# Substitutions in a nanobody against a YozE SAM-like protein

The target is a YozE SAM-like domain-containing protein from a marine sediment metagenome.

Target: MRTKYTEDFEMFWKNWPGRYNPDGPARKVGKRDAFEIWKTMDDEDRQDAISVLERVSYIGTKYLPDAHRWLKRRMWEDCLKT

Starting nanobody, numbered sequentially: QVQLQESGGGLVMTGGSLRLSCAVSGRPILGFTIAWFRQAPGKEREFVSGMIILTQSTYSADSVKDRFTISRDKTKNTVYLQMNSLKPEDTAVYYCAAEKLKSYTISTKPSDYDYWGQGTQVTVSS

Co-folded model of the target and the binder:
């Protein structure tokens, strides 16, 4: 069966900046892996991760991990401190 | 902790304009749907206009959609309601409300909104 992604995850994924790609659009990989982490998060954590997406895009993607690692490591918490 | 503070209300003549502001503190607004509601004397609180901040998708009640515009300033944690061509029936206390983002749908039910401001009075005179 195909994975059915939730609407909030689809909005997160669509707005995830991806990793720098000198040859074209920013690269996004591991959508299914990211969703598996997303499913384990409570509503507050999901909302917090979404709330910092503009800050992630602004800083740039040079040192940005893939979305699933960013979620697994709870990296949105660092963005909220500022 | 999320706090909302409305401003910009006041007295205006029929046909006039006002811009309401909703300043949000405590958390970035990107993870919310922000909506304006209003309550006239003797009436229930009714939906006016809302925005999914992440996608900038908006929806407004039919009674105001040609006259009111919801917007945000990306440099501020603030949402605006631009109200043009005001009529006496627009007189109400206007409330800003926030709901954690869950879907592509902007709810018109006050009970779906988690956080509320204290309201700002808008009075439109003849």
């Amino acid at each position: 069966m195909r994975t059915k992604y939730t609407e909030d995850f689809e909005m997160f994924w669509k707005n995830w900046p991806g990793r720098y790609n000198p040859d074209g659009p920013a690269r996004k990989v591991g959508k299914r892996d990211a969703f598996e982490i997303w499913k384990t998060m409570d509503d507050e954590d999901r909302q917090d991760a979404i709330s910092v997406l503009e800050r992630v895009s602004y800083i740039g993607t040079k040192y940005l991990p893939d979305a699933h690692r960013w979620l697994k490591r709870r990296m949105w918490e660092d963005c909220l401190k500022t | 902790q999320v706090q909302l503070q409305e401003s910009g209300g006041g007295l205006v003549m029929t046909g006039g304009s006002l811009r309401l502001s909703c300043a949000v503190s405590g958390r970035p607004i990107l993870g919310f749907t922000i909506a304006w509601f209003r309550q006239a004397p003797g009436k229930e609180r009714e939906f006016v206009s809302g925005m999914i901040i992440l996608t900038q998708s908006t929806y407004s009640a039919d009674s105001v959609k040609d006259r009111f515009t919801i917007s945000r300033d990306k440099t501020k944690n603030t949402v605006y309601l631009q109200m043009n061509s005001l009529k006496p029936e627009d007189t109400a206390v206007y409330y800003c409300a926030a709901e954690k983002l869950k879907s592509y749908t902007i709810s018109t039910k006050p009970s779906d909104y988690d956080y509320w401001g204290q309201g700002t009075q808008v009075t439109v005179s003849s």

All structures and binding changes here are predictions from a computational model, not measurements.

## Round 1: F32→M and K100→Y

Problem: The binder's F32, in the CDR1 loop, rests against target Q47. Its K100, in CDR3, also touches Q47 and forms a salt bridge with target E44. What do methionine and tyrosine do here?

Solution: Predicted binding is stronger, and this becomes the working design. Y100 lies against target D43, E44 and Q47, M32 only grazes Q47, and binder P28 gains a backbone hydrogen bond to Q47. The broad ring may repay the lost salt bridge, though either substitution could be responsible.

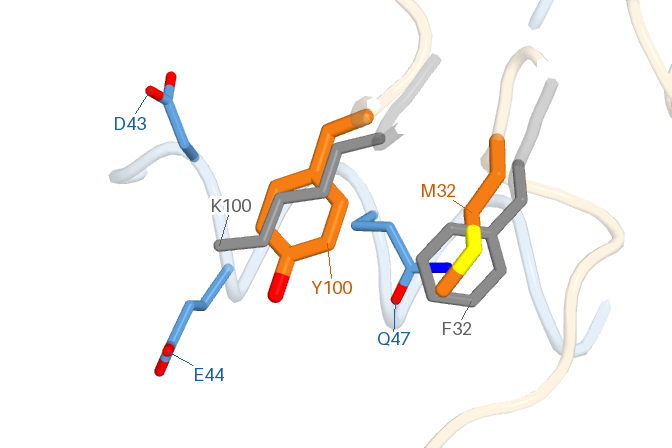
K100→Y and F32→M, with old side chains gray, new ones orange, and target D43, E44 and Q47 blue. The close-ups each come from a single predicted structure, whose polar contacts are dashed; some don't hold up in repeat predictions, and the text doesn't count them.

## Round 2: G31→D and I52→H

Problem: G31 in CDR1 skims target Q47, I50 and S51, while I52 in CDR2 brushes target M11. How do aspartate and histidine compare?

Solution: The modelled interaction gets much weaker, so the working design stands. No reliable bound arrangement emerges, leaving no contacts to interpret. Aspartate may crowd a spot that fits glycine.

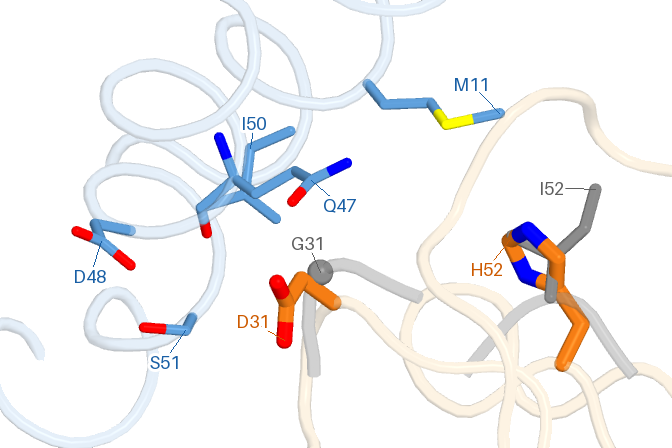
G31→D and I52→H near target M11, Q47, I50 and S51.

## Round 3: R27→N and T55→L

Problem: R27 in CDR1 forms salt bridges with target E44 and D48, and T55 in CDR2 touches target M11. What follows from asparagine and leucine?

Solution: The pair is predicted to destabilize the complex greatly and is dropped. The binder's placement becomes uncertain, plausibly because short, neutral asparagine cannot replace arginine's charge pairing.

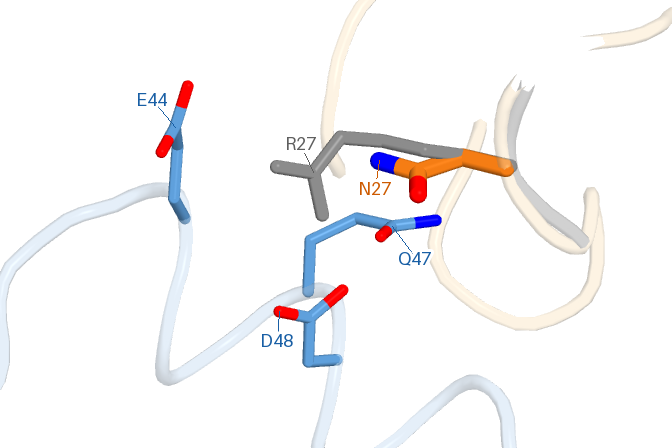
R27→N overlaid on the earlier pose, with target E44, Q47 and D48.

## Round 4: K102→N and Y104→D

Problem: In CDR3, K102 lightly touches target E7, D8 and D43. Y104 lies against target E7 and M11, with a backbone hydrogen bond to E7. How do asparagine and aspartate fare?

Solution: Predicted binding is far weaker, with no dependable pose, and neither is kept. Removing a positive charge and adding a negative one probably suits this acidic patch poorly, as may losing the ring.

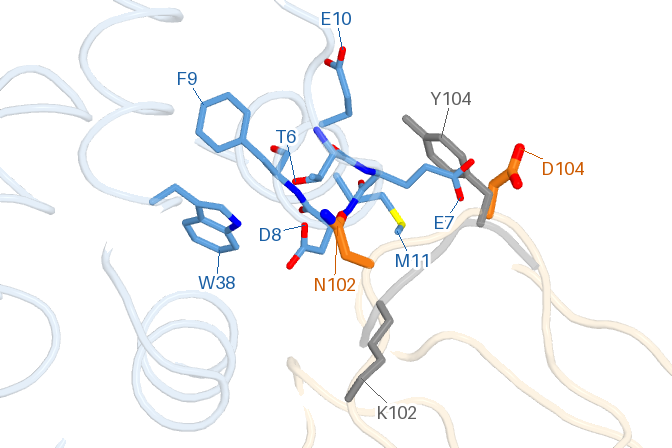
Y104→D and K102→N on the earlier pose, with target E7, D8, E10 and M11.

## Round 5: G31→T and S103→Y

Problem: Binder G31 makes only glancing contact with target Q47, I50 and S51, and S103 in CDR3 meets target E7. What happens with threonine and tyrosine?

Solution: The modelled interaction gets far weaker, and both are discarded. The model cannot place this binder reliably. Both residues grow, so crowding at either site is possible.

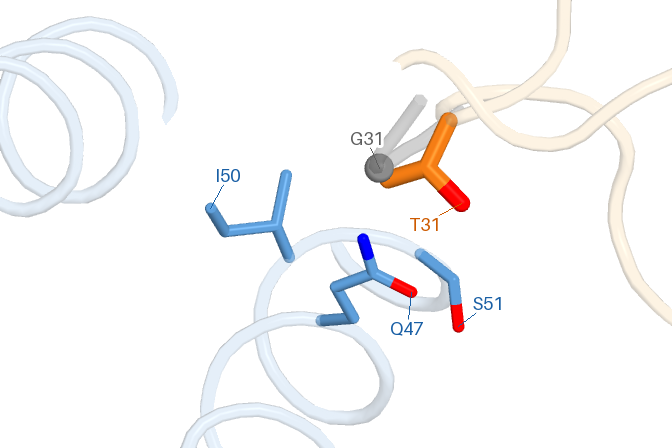
G31→T beside target Q47, I50 and S51.

## Round 6: G31→L and K102→P

Problem: Binder G31 sits by target Q47, I50 and S51, and binder K102 fringes the acidic patch. What do leucine and proline bring?

Solution: Much weaker predicted binding rules the pair out, and no clear pose remains. Proline may distort CDR3. All three G31 replacements fare badly, hinting that glycine's size or flexibility matters, although none comes alone.

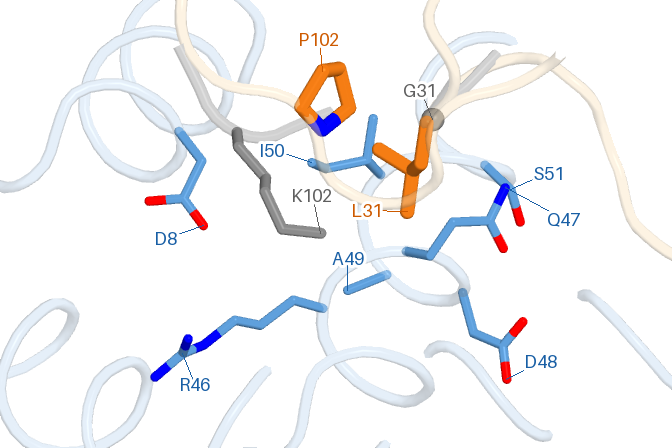
G31→L and K102→P on the earlier pose, with target D8, Q47, I50 and S51.

## Round 7: R27→Q and L54→V

Problem: Binder R27 pairs with target E44 and D48, while L54 in CDR2 nestles against target M11, N15 and I50. How do glutamine and valine compare?

Solution: Together they are predicted to destabilize the complex severely and are set aside. With the pose uncertain, lost charge and shorter hydrophobic reach are both candidate causes.

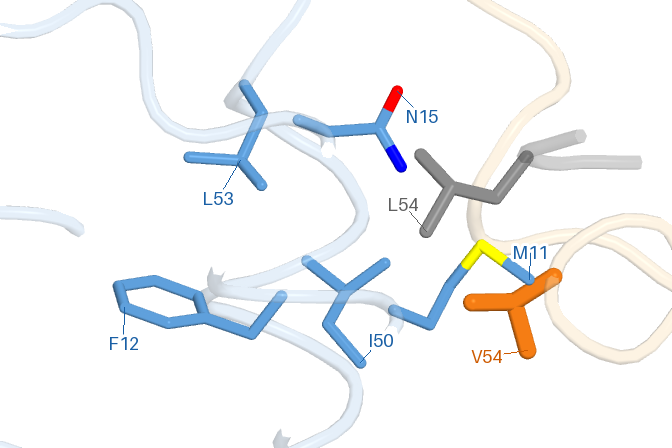
L54→V among target M11, F12, N15, I50 and L53.

## Round 8: Y100→L

Problem: The binder's Y100 spans target D43, E44 and Q47. What does leucine alone do?

Solution: Predicted binding is weaker, so tyrosine stays. L100 reaches only target Q47. Binder P28 gains contact with target L80 but loses its hydrogen bond to Q47, and binder S103 slips off target E7. Tyrosine's larger surface probably covers this helix better and helps seat the loops.

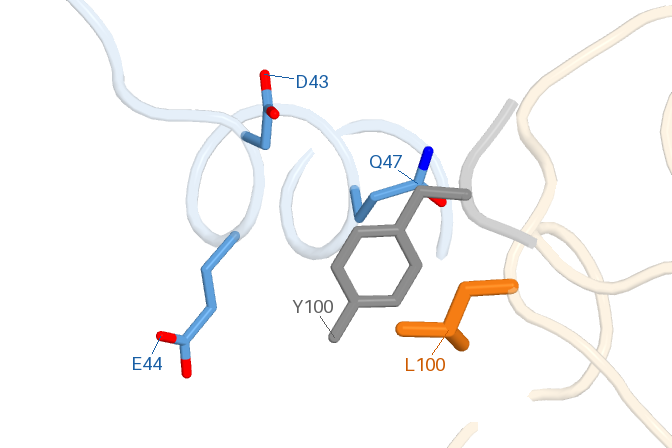
Y100→L beside target D43, E44 and Q47.

## Round 9: K102→G and Y104→R

Problem: Binder K102 skirts target E7, D8 and D43, and binder Y104 engages target E7 and M11. What comes of glycine and arginine?

Solution: The modelled interaction gets much weaker, no trustworthy pose appears, and neither is adopted. Variants with either charge at 104 now fare poorly, suggesting that the ring matters, but both also remove K102.

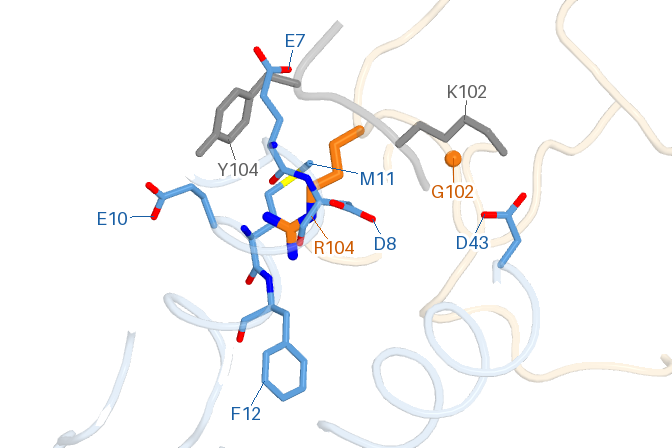
Y104→R and K102→G on the earlier pose, with target E7, D8, M11 and D43.

## Round 10: R27→H and Y100→L

Problem: Binder R27 bridges target E44 and D48, and binder Y100 covers target D43, E44 and Q47. What if histidine at 27 accompanies leucine at 100?

Solution: Predicted binding is far weaker, and the working design is unchanged. The binder has no settled placement. Y100→L alone costs less, so the extra loss likely comes from histidine, which is shorter than arginine and mostly uncharged.

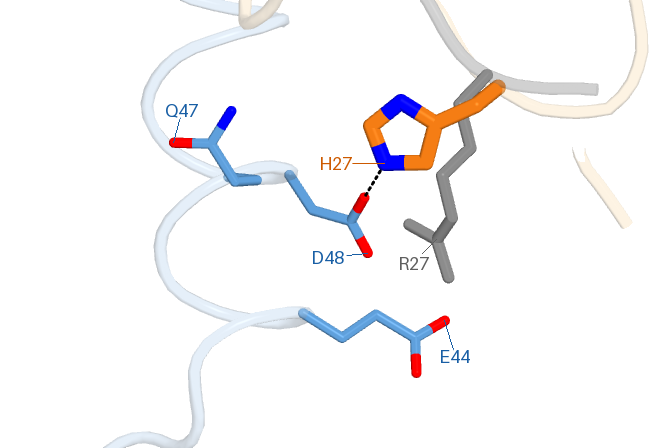
R27→H near target E44, Q47 and D48.

## Round 11: L54→T

Problem: Binder L54 sits against target M11, N15 and I50. How does threonine serve there?

Solution: This single substitution is predicted to destabilize the complex greatly, so leucine remains. No convincing pose survives. Small, polar threonine probably cannot cover the greasy surface of target M11 and I50.

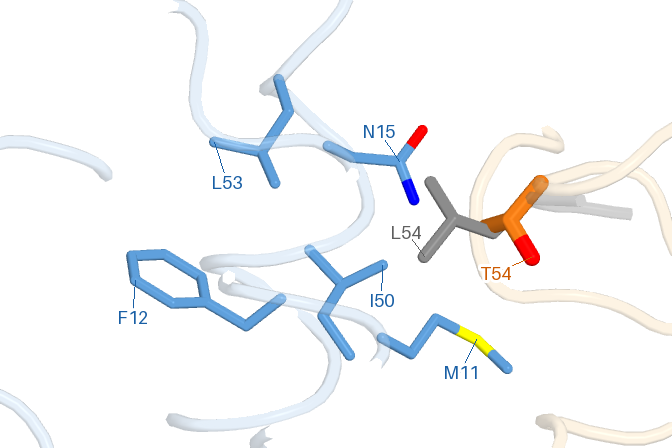
L54→T among target M11, F12, N15, I50 and L53.

## Round 12: E99→K

Problem: E99 in CDR3 has no consistent contact with the target. What does reversing its charge do?

Solution: The modelled interaction gets stronger, and K99 joins the working design. It makes no lasting contact either, but binder P28 now meets target L80, and binder K102 meets target D43. Direct contacts at 99 do not explain the gain. A more positive loop may simply suit this acidic face, since charges act at a distance.

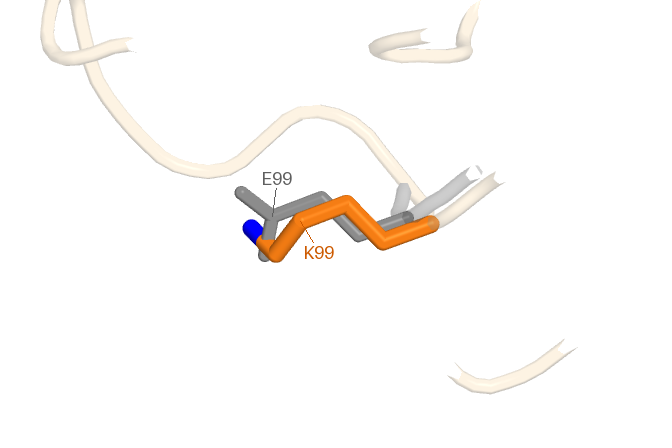
E99→K, with no target residue close enough to draw.

## Round 13: R27→A and T55→S

Problem: Binder R27 pairs with target E44 and D48, and binder T55 leans on target M11. What happens with the smaller alanine and serine?

Solution: Predicted binding is much weaker, and both are dropped. Neither new residue holds a target contact. Binder P28 also loses its hydrogen bond to target Q47 and its contact with L80, while binder Y100 leaves target D43. The missing salt bridges are a likely cause, though serine may contribute.

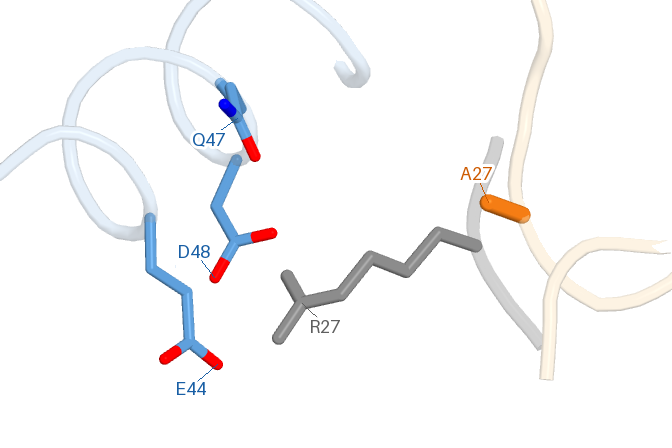
R27→A with target E44, Q47 and D48.

## Round 14: L54→P and Y100→P

Problem: Binder L54 contacts target M11, N15 and I50, and binder Y100 contacts target D43, E44 and Q47. What does proline do at both positions?

Solution: The modelled interaction gets far weaker, without a credible pose, and neither proline is kept. The pair removes two side chains that earlier rounds favor and may also bend their loops.

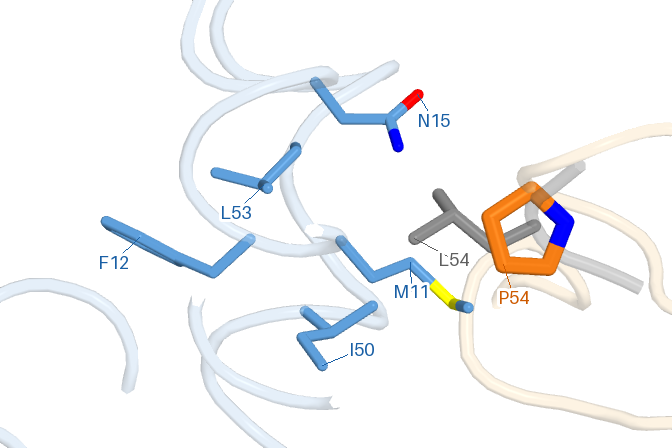
L54→P among target M11, F12, N15, I50 and L53.

## Round 15: L30→I and L101→I

Problem: L30 in CDR1 lies along target S51, L53 and E54, and L101 in CDR3 touches target M11. How does leucine's isomer compare?

Solution: The isoleucines are predicted to destabilize the complex greatly, so both leucines stay. I30 loses target L53, while I101 retains M11. Binder P28 and K102 lose target L80 and D43, respectively. Branching nearer the backbone may spoil the fit, although these modest changes only partly explain so large a loss.

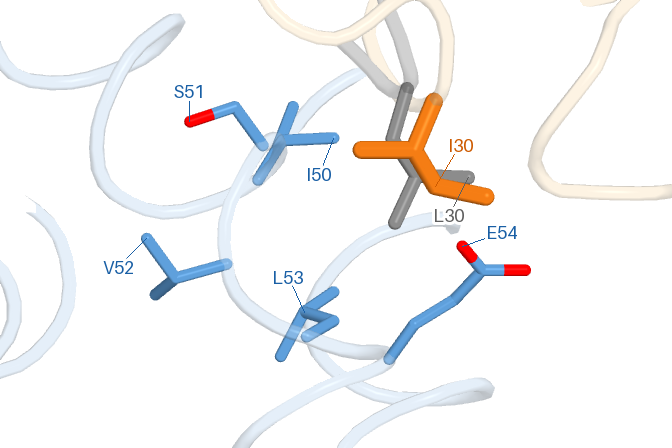
L30→I beside target S51, L53 and E54.

## Round 16: P28→L and T55→I

Problem: P28 in CDR1 touches target S51 and L80, and its backbone hydrogen-bonds to target Q47. Binder T55 meets target M11. What follows from leucine and isoleucine?

Solution: Predicted binding is stronger, and both enter the working design. L28 keeps the hydrogen bond and target S51 but loses L80, and I55 stays on M11. Binder R27 and M32 now nestle against target E44 and Q47, respectively. Isoleucine may suit the nonpolar methionine better, or removing proline may let CDR1 settle.

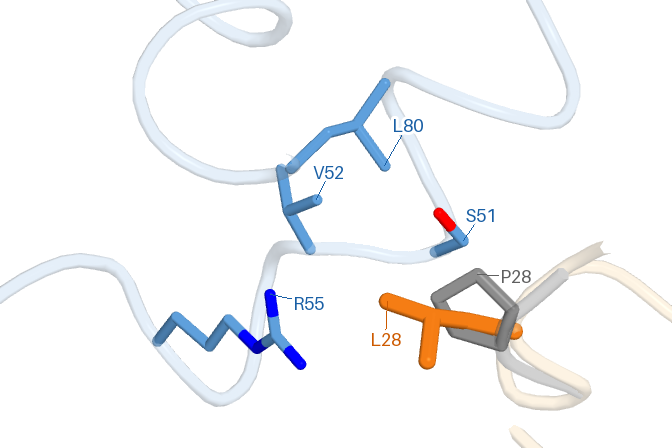
P28→L near target S51, V52, R55 and L80.

## Round 17: L28→M and S103→G

Problem: Binder L28 touches target S51 and hydrogen-bonds to Q47, while binder S103 rests on target E7. How do methionine and glycine fare?

Solution: The modelled interaction gets weaker, and neither is carried forward. M28 keeps those contacts and adds target V52, but G103 only brushes target E7 and M11. Lost contact or a floppier CDR3 may outweigh the addition.

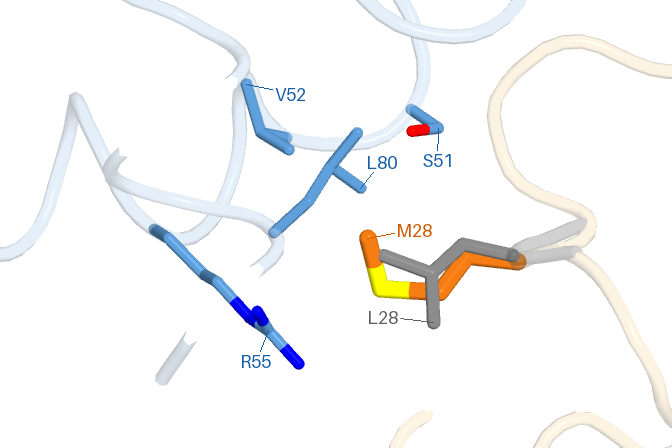
L28→M near target S51, V52, R55 and L80.

## Round 18: S103→Y

Problem: Binder S103 sits against target E7. What does tyrosine do by itself?

Solution: Predicted binding is essentially unchanged, and serine stays. Y103 still touches target E7, and binder K102 gains a backbone-to-backbone hydrogen bond with target D8, without evident benefit. This tolerance points to G31→T as the trouble in round 5, though the working design has since changed.

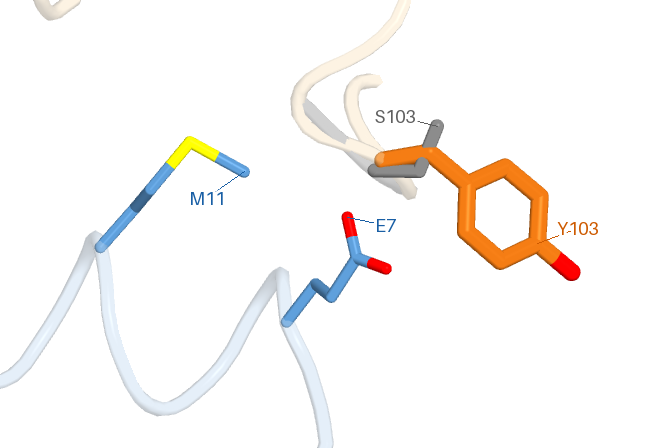
S103→Y beside target E7 and M11.

## Round 19: R27→N and M32→T

Problem: Binder R27 lies against target E44 and forms salt bridges with E44 and D48. Binder M32 touches target Q47. What do asparagine and threonine do?

Solution: The pair is predicted to destabilize the complex greatly and is rejected. N27 merely grazes target S51, T32 hardly reaches Q47, and binder L28 loses S51. As with every variant lacking R27, the missing charge pairs are a plausible cause.

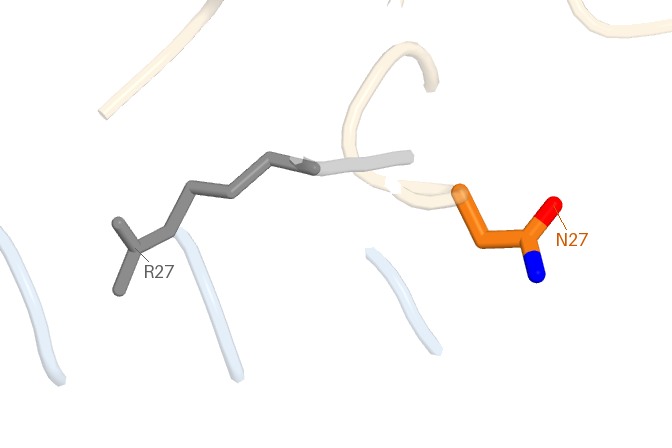
R27→N with the old binder overlaid on the new pose and no target residue close enough to draw.

## The resulting design

The best design is the one from round 16, carrying P28→L, F32→M, T55→I, E99→K and K100→Y. Its predicted binding is far stronger than the starting nanobody's, and its interface is modelled with confidence.

Final nanobody: QVQLQESGGGLVMTGGSLRLSCAVSGRLILGMTIAWFRQAPGKEREFVSGMIILIQSTYSADSVKDRFTISRDKTKNTVYLQMNSLKPEDTAVYYCAAKYLKSYTISTKPSDYDYWGQGTQVTVSS

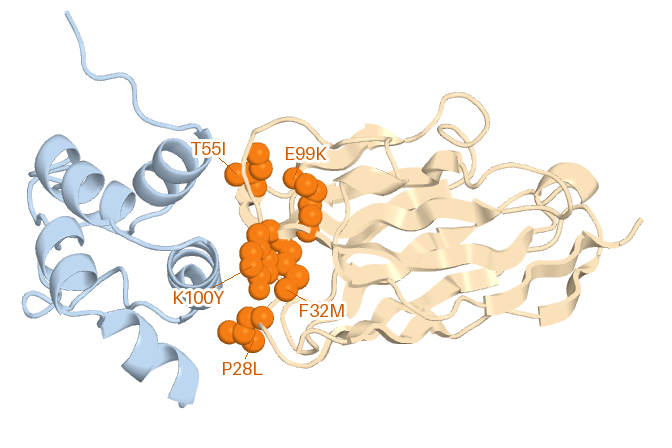
The final complex, with the target pale blue, the binder pale orange and side chains that differ from the start as orange spheres.

## What this target wants from a binder

The predictions favor positive charge facing the target's acidic helices. Binder R27 pairs with target E44 and D48, binder K102 with target D43, and the untested framework residue R72 with target E54. Lysine is also preferred to glutamate at binder position 99, even without direct contact.

They also favor nonpolar cover for target M11, supplied by binder L54, I55, L101 and Y104, with the clearest evidence for L54. Tyrosine at 100 spans target D43, E44 and Q47, while binder L28, L30 and M32 line the stretch from target Q47 to E54. Binder position 103 accepts serine or tyrosine.

Single substitutions argue against a small polar residue at 54 and against trading the ring at 100 for leucine. Paired ones, less conclusively, warn against removing R27, enlarging G31, putting a charge at 104, introducing proline into CDR2 or CDR3, and replacing L30 and L101 with isoleucine.